Nanobody substitutions against a Eubacteriales carrier domain-containing protein

The target was a carrier domain-containing protein from Eubacteriales, possibly a single domain of it: MKEITKEEILEIVNSVQGVEVTINQCDDNLLELGLDSIKFIQIIVSLEETFECEIPDEKLLLTEMNSISKMLEVIQLAVSESNKSTFESSDI

Starting nanobody (both chains numbered sequentially): QVQLQESGGGLVQAGGSLRLSCAVSGSVSRIRIKDWYRQAPGKQRELVASLVGELLTIYADSVKGRFTITRDNAKNTVYLQMNSLKPEDTAVYYCHAGPLKNFPKPGPDGYWGQGTQVTVSS

In silico complex, binder last:
């Protein structure tokens, strides 16, 4: 599995109309750069498809993922979780 | 199999309030989004409100500040509190639940209720 980069996250974010972010803005608040809730979910869908992961529902919050850097952290964790065996946590 | 049952619709005067309920039964583990849609006569079905994951709520501009989507996980029920109702809110309201991947459009893997009529008279 390859390492996920800020550039990959940035490309996905900038694919959404009305959002324009440069690499120097990776810690900036995306809400101030054009992100709204609908665009946020569109980005989440693209991230999950691109990296073949599922972001935990409790992380689907603008306070948790409102910058490129925060998105990267969440995606790296989600990819790590999706590579784990699922036998042990499926009880029901 | 997931089944959705709406209730709480009816006739109300403009300025009034209604609370719609959507009881969700069956296996809910793959449900990541719960929505309310509405369809007025002669119009296409439109998104009204979404509850995404656990806490993220999204509203159509036409209902922001007047409608609130909430949930009661113990009852597997989603609510739409509709305040300050206007005649243009008249529609059949549908509950929808499904995966996230088709948002903001409903996808083929989602589930729909039968709908509940809301009529707002002037």
């Amino acid at each position: 599995m390859k390492e996920i980069t800020k550039e990959e996250i940035l490309e996905i974010v900038n694919s959404v109309q009305g959002v324009e972010v440069t690499i120097n803005q990776c810690d900036d608040n995306l809400l101030e750069l054009g992100l709204d809730s609908i665009k946020f979910i569109q980005i989440i869908v693209s991230l999950e498809e691109t990296f073949e992961c599922e972001i935990p529902d409790e992380k689907l919050l603008l306070t948790e993922m409102n910058s490129i850097s925060k998105m990267l952290e969440v995606i790296q964790l989600a990819v790590s979780e999706s590579n784990k065996s699922t036998f042990e946590s499926s009880d029901i | 199999q997931v089944q959705l049952q709406e209730s709480g619709g009816g006739l109300v005067q403009a300025g009034g309030s209604l609370r719609l309920s959507c009881a969700v039964s069956g296996s809910v583990s793959r449900i990541r989004i719960k929505d309310w849609y509405r369809q007025a006569p002669g119009k296409q079905r439109e998104l009204v409100a979404s509850l995404v994951g656990e806490l993220l709520t999204i509203y159509a501009d036409s209902v922001k500040g007047r409608f609130t989507i909430t949930r009661d996980n113990a009852k597997n029920t989603v609510y739409l509190q509709m305040n300050s109702l206007k005649p243009e809110d008249t529609a059949v309201y549908y509950c929808h639940a499904g995966p996230l991947k088709n948002f903001p459009k409903p996808g083929p893997d989602g589930y729909w209720g039968q709908g509940t009529q809301v009529t707002v008279s002037s």

All structures and changes in binding were computed from predicted interfaces, and none was measured.

The first variant combined L55W and I58L in CDR2 with L100V in CDR3. In the starting design, the initial reference, L55 lay against target L61, I58 against target S37 and I38, and L100 against target I41. The variant ranked far worse. It could not be placed reliably on the target, so no single substitution could be blamed.

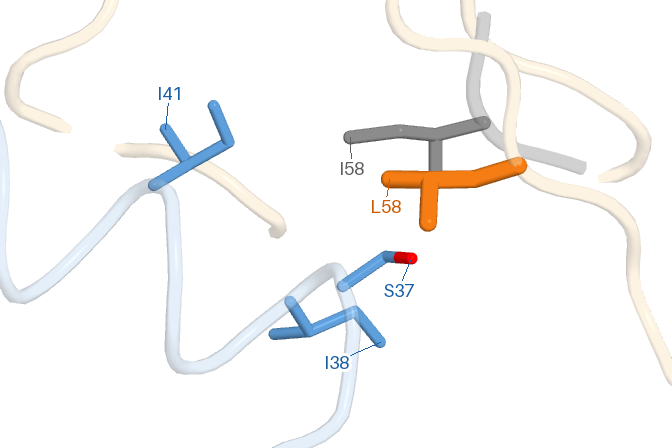
I58L near target S37, I38 and I41, with the old side chain gray, the new one orange and target residues blue. Throughout, dashed lines are the polar contacts of just the one model drawn; the text follows the consensus of the predictions, so the two can differ.

E54S changed a CDR2 glutamate that rested on target D57 and E58, close to the negative charge of E58. The substitution was predicted to be tolerated, ranking about level with the reference, and was not kept. Serine touched only D57, and binder I58 lost target I38. Relief from charge repulsion may have been offset by lost packing.

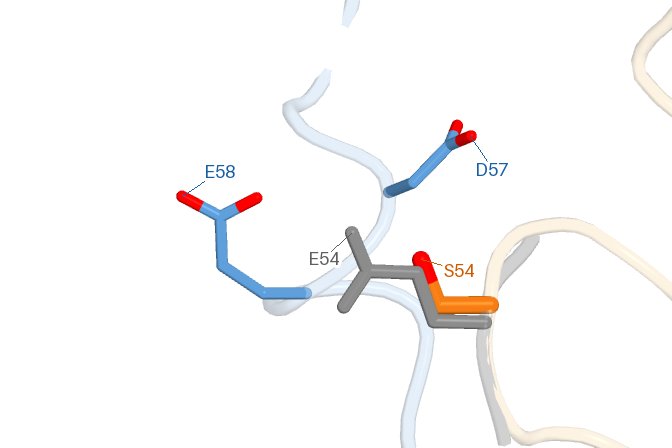
E54S beside target D57 and E58.

E54S was then combined with L55A and L56Q, replacing that glutamate and the CDR2 leucines that touched target L61 (L55) and target F40 and I41 (L56). Predicted affinity rose, and this variant became the reference. S54 made a backbone-to-backbone hydrogen bond with target D57, while A55 only grazed target L61. Q56 lay against target F40 and L61 and hydrogen-bonded to target S37 and the L62 backbone, and binder F103 picked up target Q42. Since E54S alone had been neutral, the gain probably needed one or both of the other changes, perhaps because glutamine can both pack and hydrogen-bond.

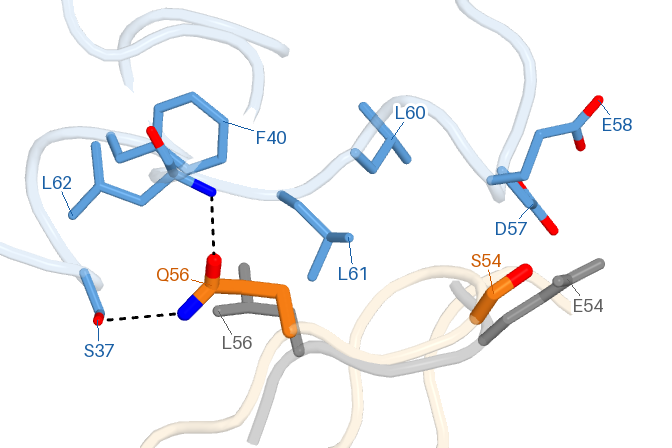
L56Q and E54S with target S37, F40, D57, L61 and L62.

S54E, A55G and Q56T revisited those three positions, where S54 bonded to the target D57 backbone, A55 skimmed target L61, and Q56 reached target S37, F40, L61 and L62. The variant ranked lower. The restored glutamate again sat near the like charge of target E58. T56 touched target I41 and bonded to the L60 backbone, but had none of glutamine's contacts. Either the repulsion or the shorter reach could have contributed.

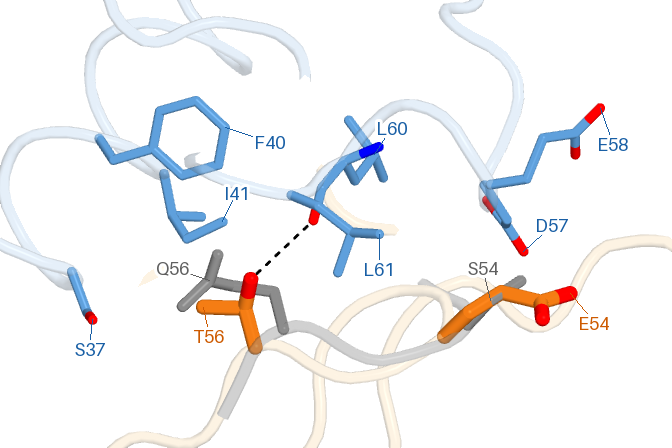
Q56T and S54E with target F40, I41, E58 and L60.

G53S in CDR2 came with L100R and F103W in CDR3. G53 had only brushed target D57 and L60, L100 had covered target I41 and V45, and F103 had covered target I38, I41 and Q42. Predicted binding was much weaker. S53 bonded to the target L60 backbone, and W103 retained only I41. R100 formed salt bridges with target E48 and E54 and bonded to the I55 backbone, while binder R32 lost its links to target E48, I55 and D57. The new arginine appeared to compete with the existing one for the same acidic site.

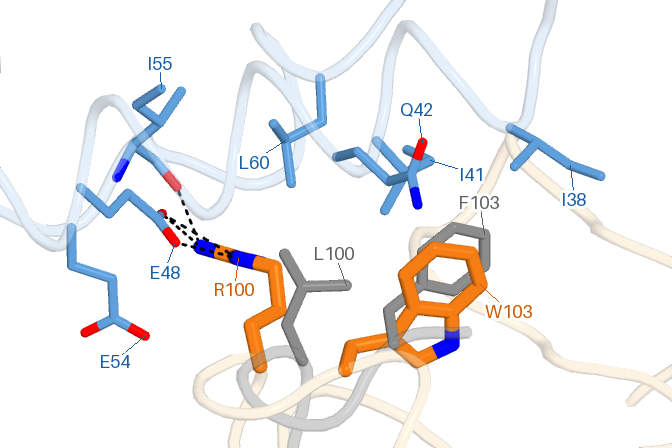
L100R and F103W with target I41, E48, E54 and I55.

V52W, Q56H and I58E altered three CDR2 contacts: V52 with target I41, Q56 with target S37, F40, L61 and L62, and I58 with target S37 and I38. The set was predicted to be severely damaging. No dependable binding arrangement emerged, though added bulk and a charge beside the target's isoleucines were plausible liabilities.

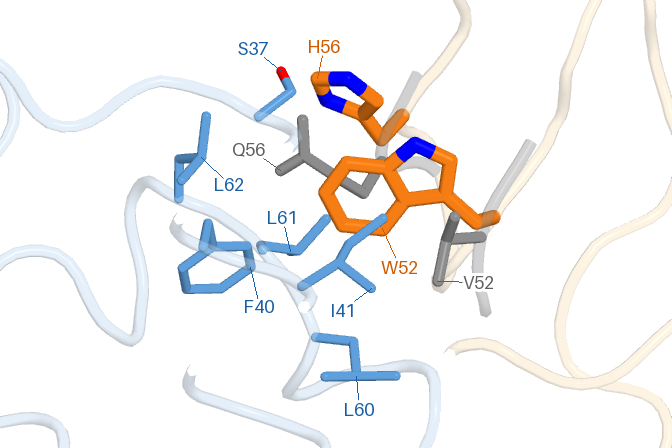
Q56H and V52W near target F40, I41 and L61.

I58L, L100D and F103I replaced side chains that together covered the target's helical residues S37, I38, I41, Q42 and V45. This variant ranked far lower, and its position on the target was uncertain. Aspartate would be expected to suit this largely nonpolar patch poorly, but its effect was not isolated.

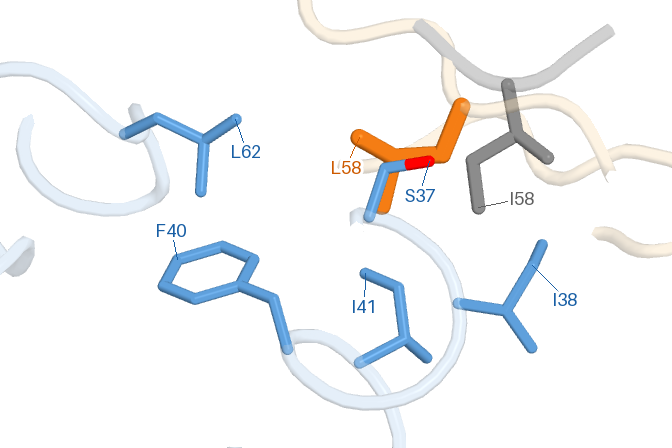
I58L near target S37, I38, F40 and I41.

S54H, F103H and P104V changed the serine bonded to target D57, the phenylalanine on target I38, I41 and Q42, and a CDR3 proline at the fringe of target Q42. Predicted affinity fell. H54 touched target D57 and E58 without the backbone bond, H103 kept only I41, and V104 remained peripheral. The missing bond and the reduced coverage by a more polar ring were both possible causes.

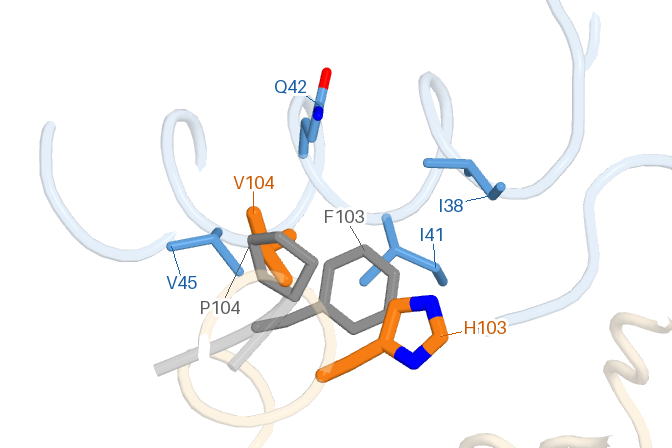
F103H and P104V with target I38, I41, Q42 and V45.

P104L changed only that proline, which had scarcely reached target Q42. The variant ranked better and was carried forward as the reference. L104 itself just brushed target I38 and Q42. Binder L100 traded target I41 for L60, and binder Q56 lost its bond to target S37. These contacts did not clearly explain the gain, although removing proline may have let CDR3 settle differently.

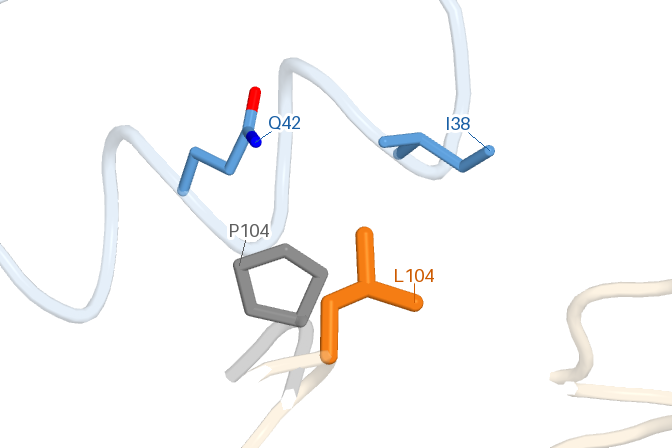
P104L beside target I38 and Q42.

R32P replaced the CDR1 arginine that formed salt bridges with target E48, E54 and D57 and hydrogen-bonded to the target I55 backbone. Predicted affinity fell sharply. Proline made only a glancing contact with D57, and binder L100 lost target V45. Although Q56 regained its bond to target S37, the acidic cluster had lost its positive partner, the likely main cost.

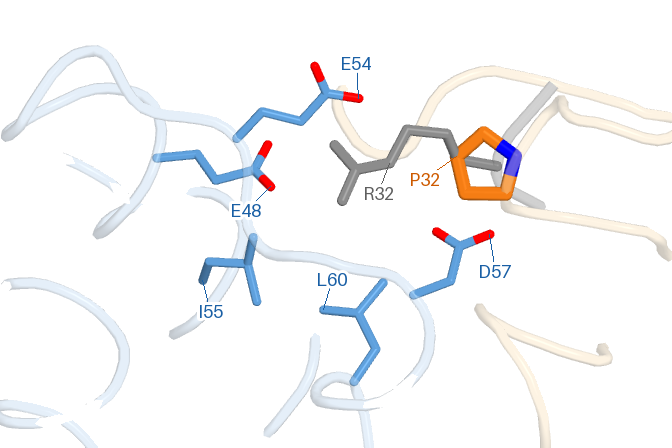
R32P with target E48, E54, I55 and D57.

In the G53H, K101L and F103L variant, the replaced glycine had bordered target D57 and L60, the CDR3 lysine had bordered target V45 and E49, and the phenylalanine had rested on target I38 and I41. It ranked much worse. The modelled complex was too uncertain to show which change mattered.

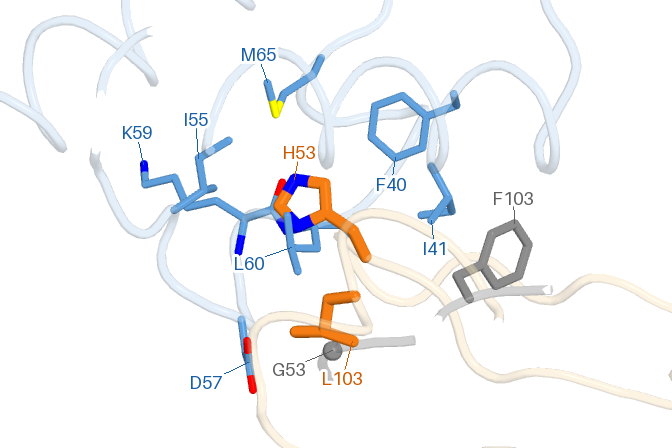
F103L and G53H, overlaid on the reference's pose, near target F40, I41, D57 and L60.

R32H, A55Y and L104F changed the arginine at the target's acidic cluster, the alanine now resting on target L61, and the leucine just reaching target I38 and Q42. Predicted binding was weaker. H32 hydrogen-bonded to target E54 and D57 but made no salt bridges. Y55 lay against target E58 and L61, and F104 against target I41 and Q42. The added aromatic packing apparently could not make up for a shorter, mostly neutral residue at position 32.

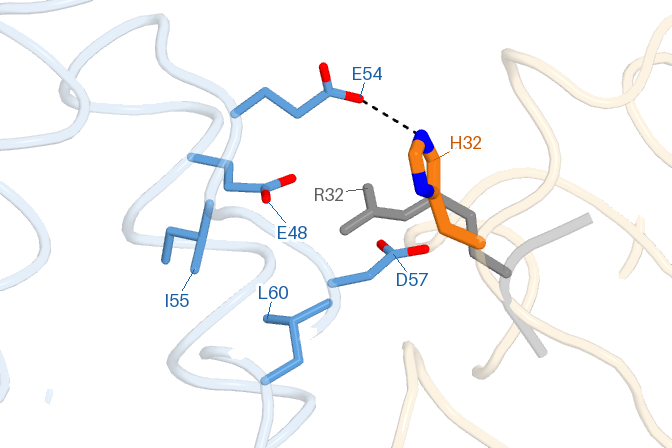
R32H with target E48, E54, I55 and D57.

L100Y enlarged the CDR3 leucine that lay against target V45 and L60. The substitution was predicted to be strongly damaging. Tyrosine kept L60 but left V45, touching target E48 and hydrogen-bonding to target D57. Like R100 earlier, it reached into the site served by binder R32, suggesting that long polar side chains were unsuitable here. R32 lost no contacts this time, however, so the size of the drop was not fully explained.

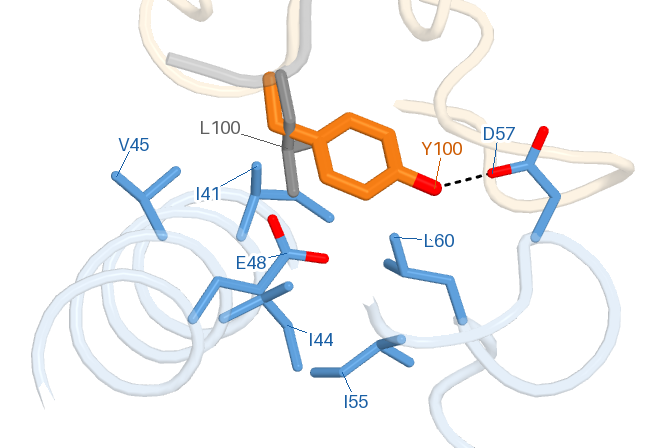
L100Y with target V45, E48, D57 and L60.

G53L put a side chain on the CDR2 glycine that lightly touched target D57 and L60. The variant ranked far lower. Leucine packed against both residues, and binder R30 gained a salt bridge with target E54. However, binder S54 lost its backbone bond with target D57, and Q56 lost target L61 and the bond to L62. Glycine probably let the loop lie close to the target, consistent with the poor ranks of the variants containing S53 and H53.

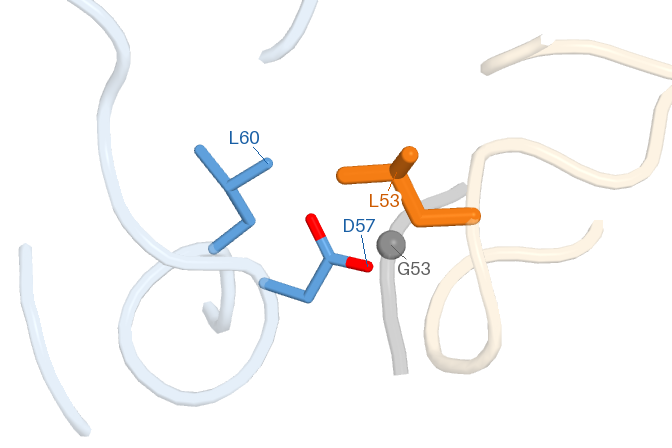
G53L beside target D57 and L60.

S54A, I58Y and L104Q replaced the serine bonded to the target D57 and E58 backbones, the isoleucine on target S37 and I38, and the leucine at the edge of target I38 and Q42. The combination ranked worse. A54 kept the bond to D57 but not to E58, Y58 touched I38 but not S37, and Q104 stayed marginal. These losses may have outweighed the contacts that binder Q56 gained with target F40 and I41.

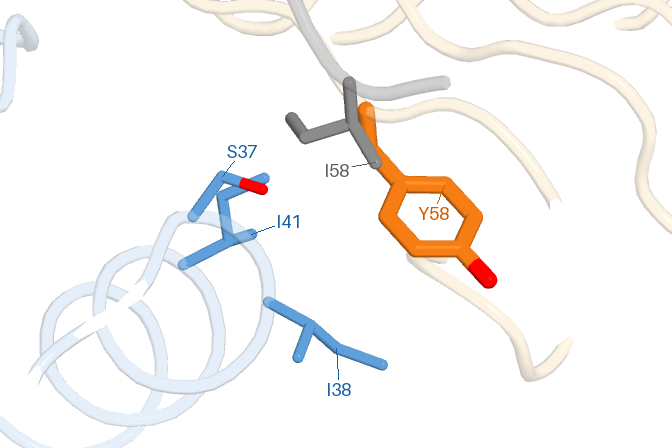
I58Y with target S37, I38 and I41.

I58V, L100I and K101R were conservative changes to residues that lay on target S37 and I38 (I58), lay on target V45 and L60 (L100), and skirted target V45 and E49 (K101). Together they were predicted to be advantageous, and the variant became the reference. V58 kept both contacts, I100 lightly touched target I41, I44, V45, E48 and L60, and R101 remained peripheral. Binder V52 gained target L60, and S54 exchanged its backbone-to-backbone bond with target D57 for packing and a side-chain bond to that backbone. Slightly more compact side chains may have eased the fit, but no substitution could be credited alone.

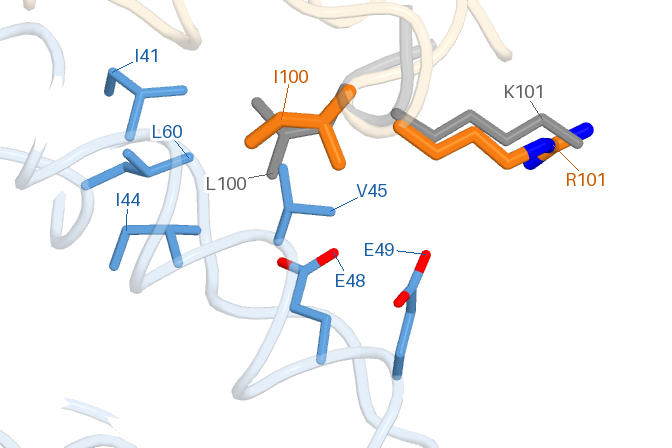
L100I and K101R with target I41, V45, E49 and L60.

That variant was the best overall and ranked far higher than the start, with a confidently predicted interface. It carried E54S, L55A, L56Q, I58V, L100I, K101R and P104L.

Final sequence: QVQLQESGGGLVQAGGSLRLSCAVSGSVSRIRIKDWYRQAPGKQRELVASLVGSAQTVYADSVKGRFTITRDNAKNTVYLQMNSLKPEDTAVYYCHAGPIRNFLKPGPDGYWGQGTQVTVSS

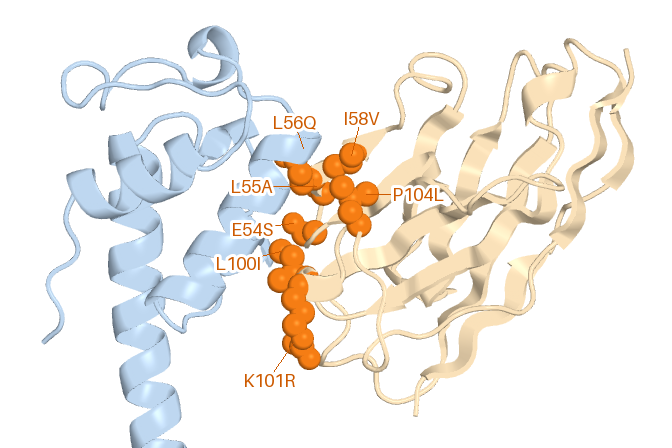
The final complex, with the target pale blue, the binder pale orange and side chains differing from the start as orange spheres.

The predictions favored arginine at binder position 32, engaging target E48, E54, D57 and the I55 backbone. In CDR2 they favored glycine at 53 and, as a set, serine at 54, alanine at 55 and glutamine at 56, bonding to the target backbone at D57 and L62. The target's nonpolar surface around I38, I41, V45 and L60 was best matched by compact aliphatic residues at binder positions 52, 58 and 100, with phenylalanine at 103. Leucine was preferred to proline at 104.

The clearest changes to avoid, each tested alone, were proline at 32, leucine at 53 and tyrosine at 100. Evidence from combined substitutions also argued, less firmly, against charge at 100, a return to glutamate at 54, and replacing F103. Extra salt bridges or packing did not pay off in the predictions when they displaced contacts the binder already made.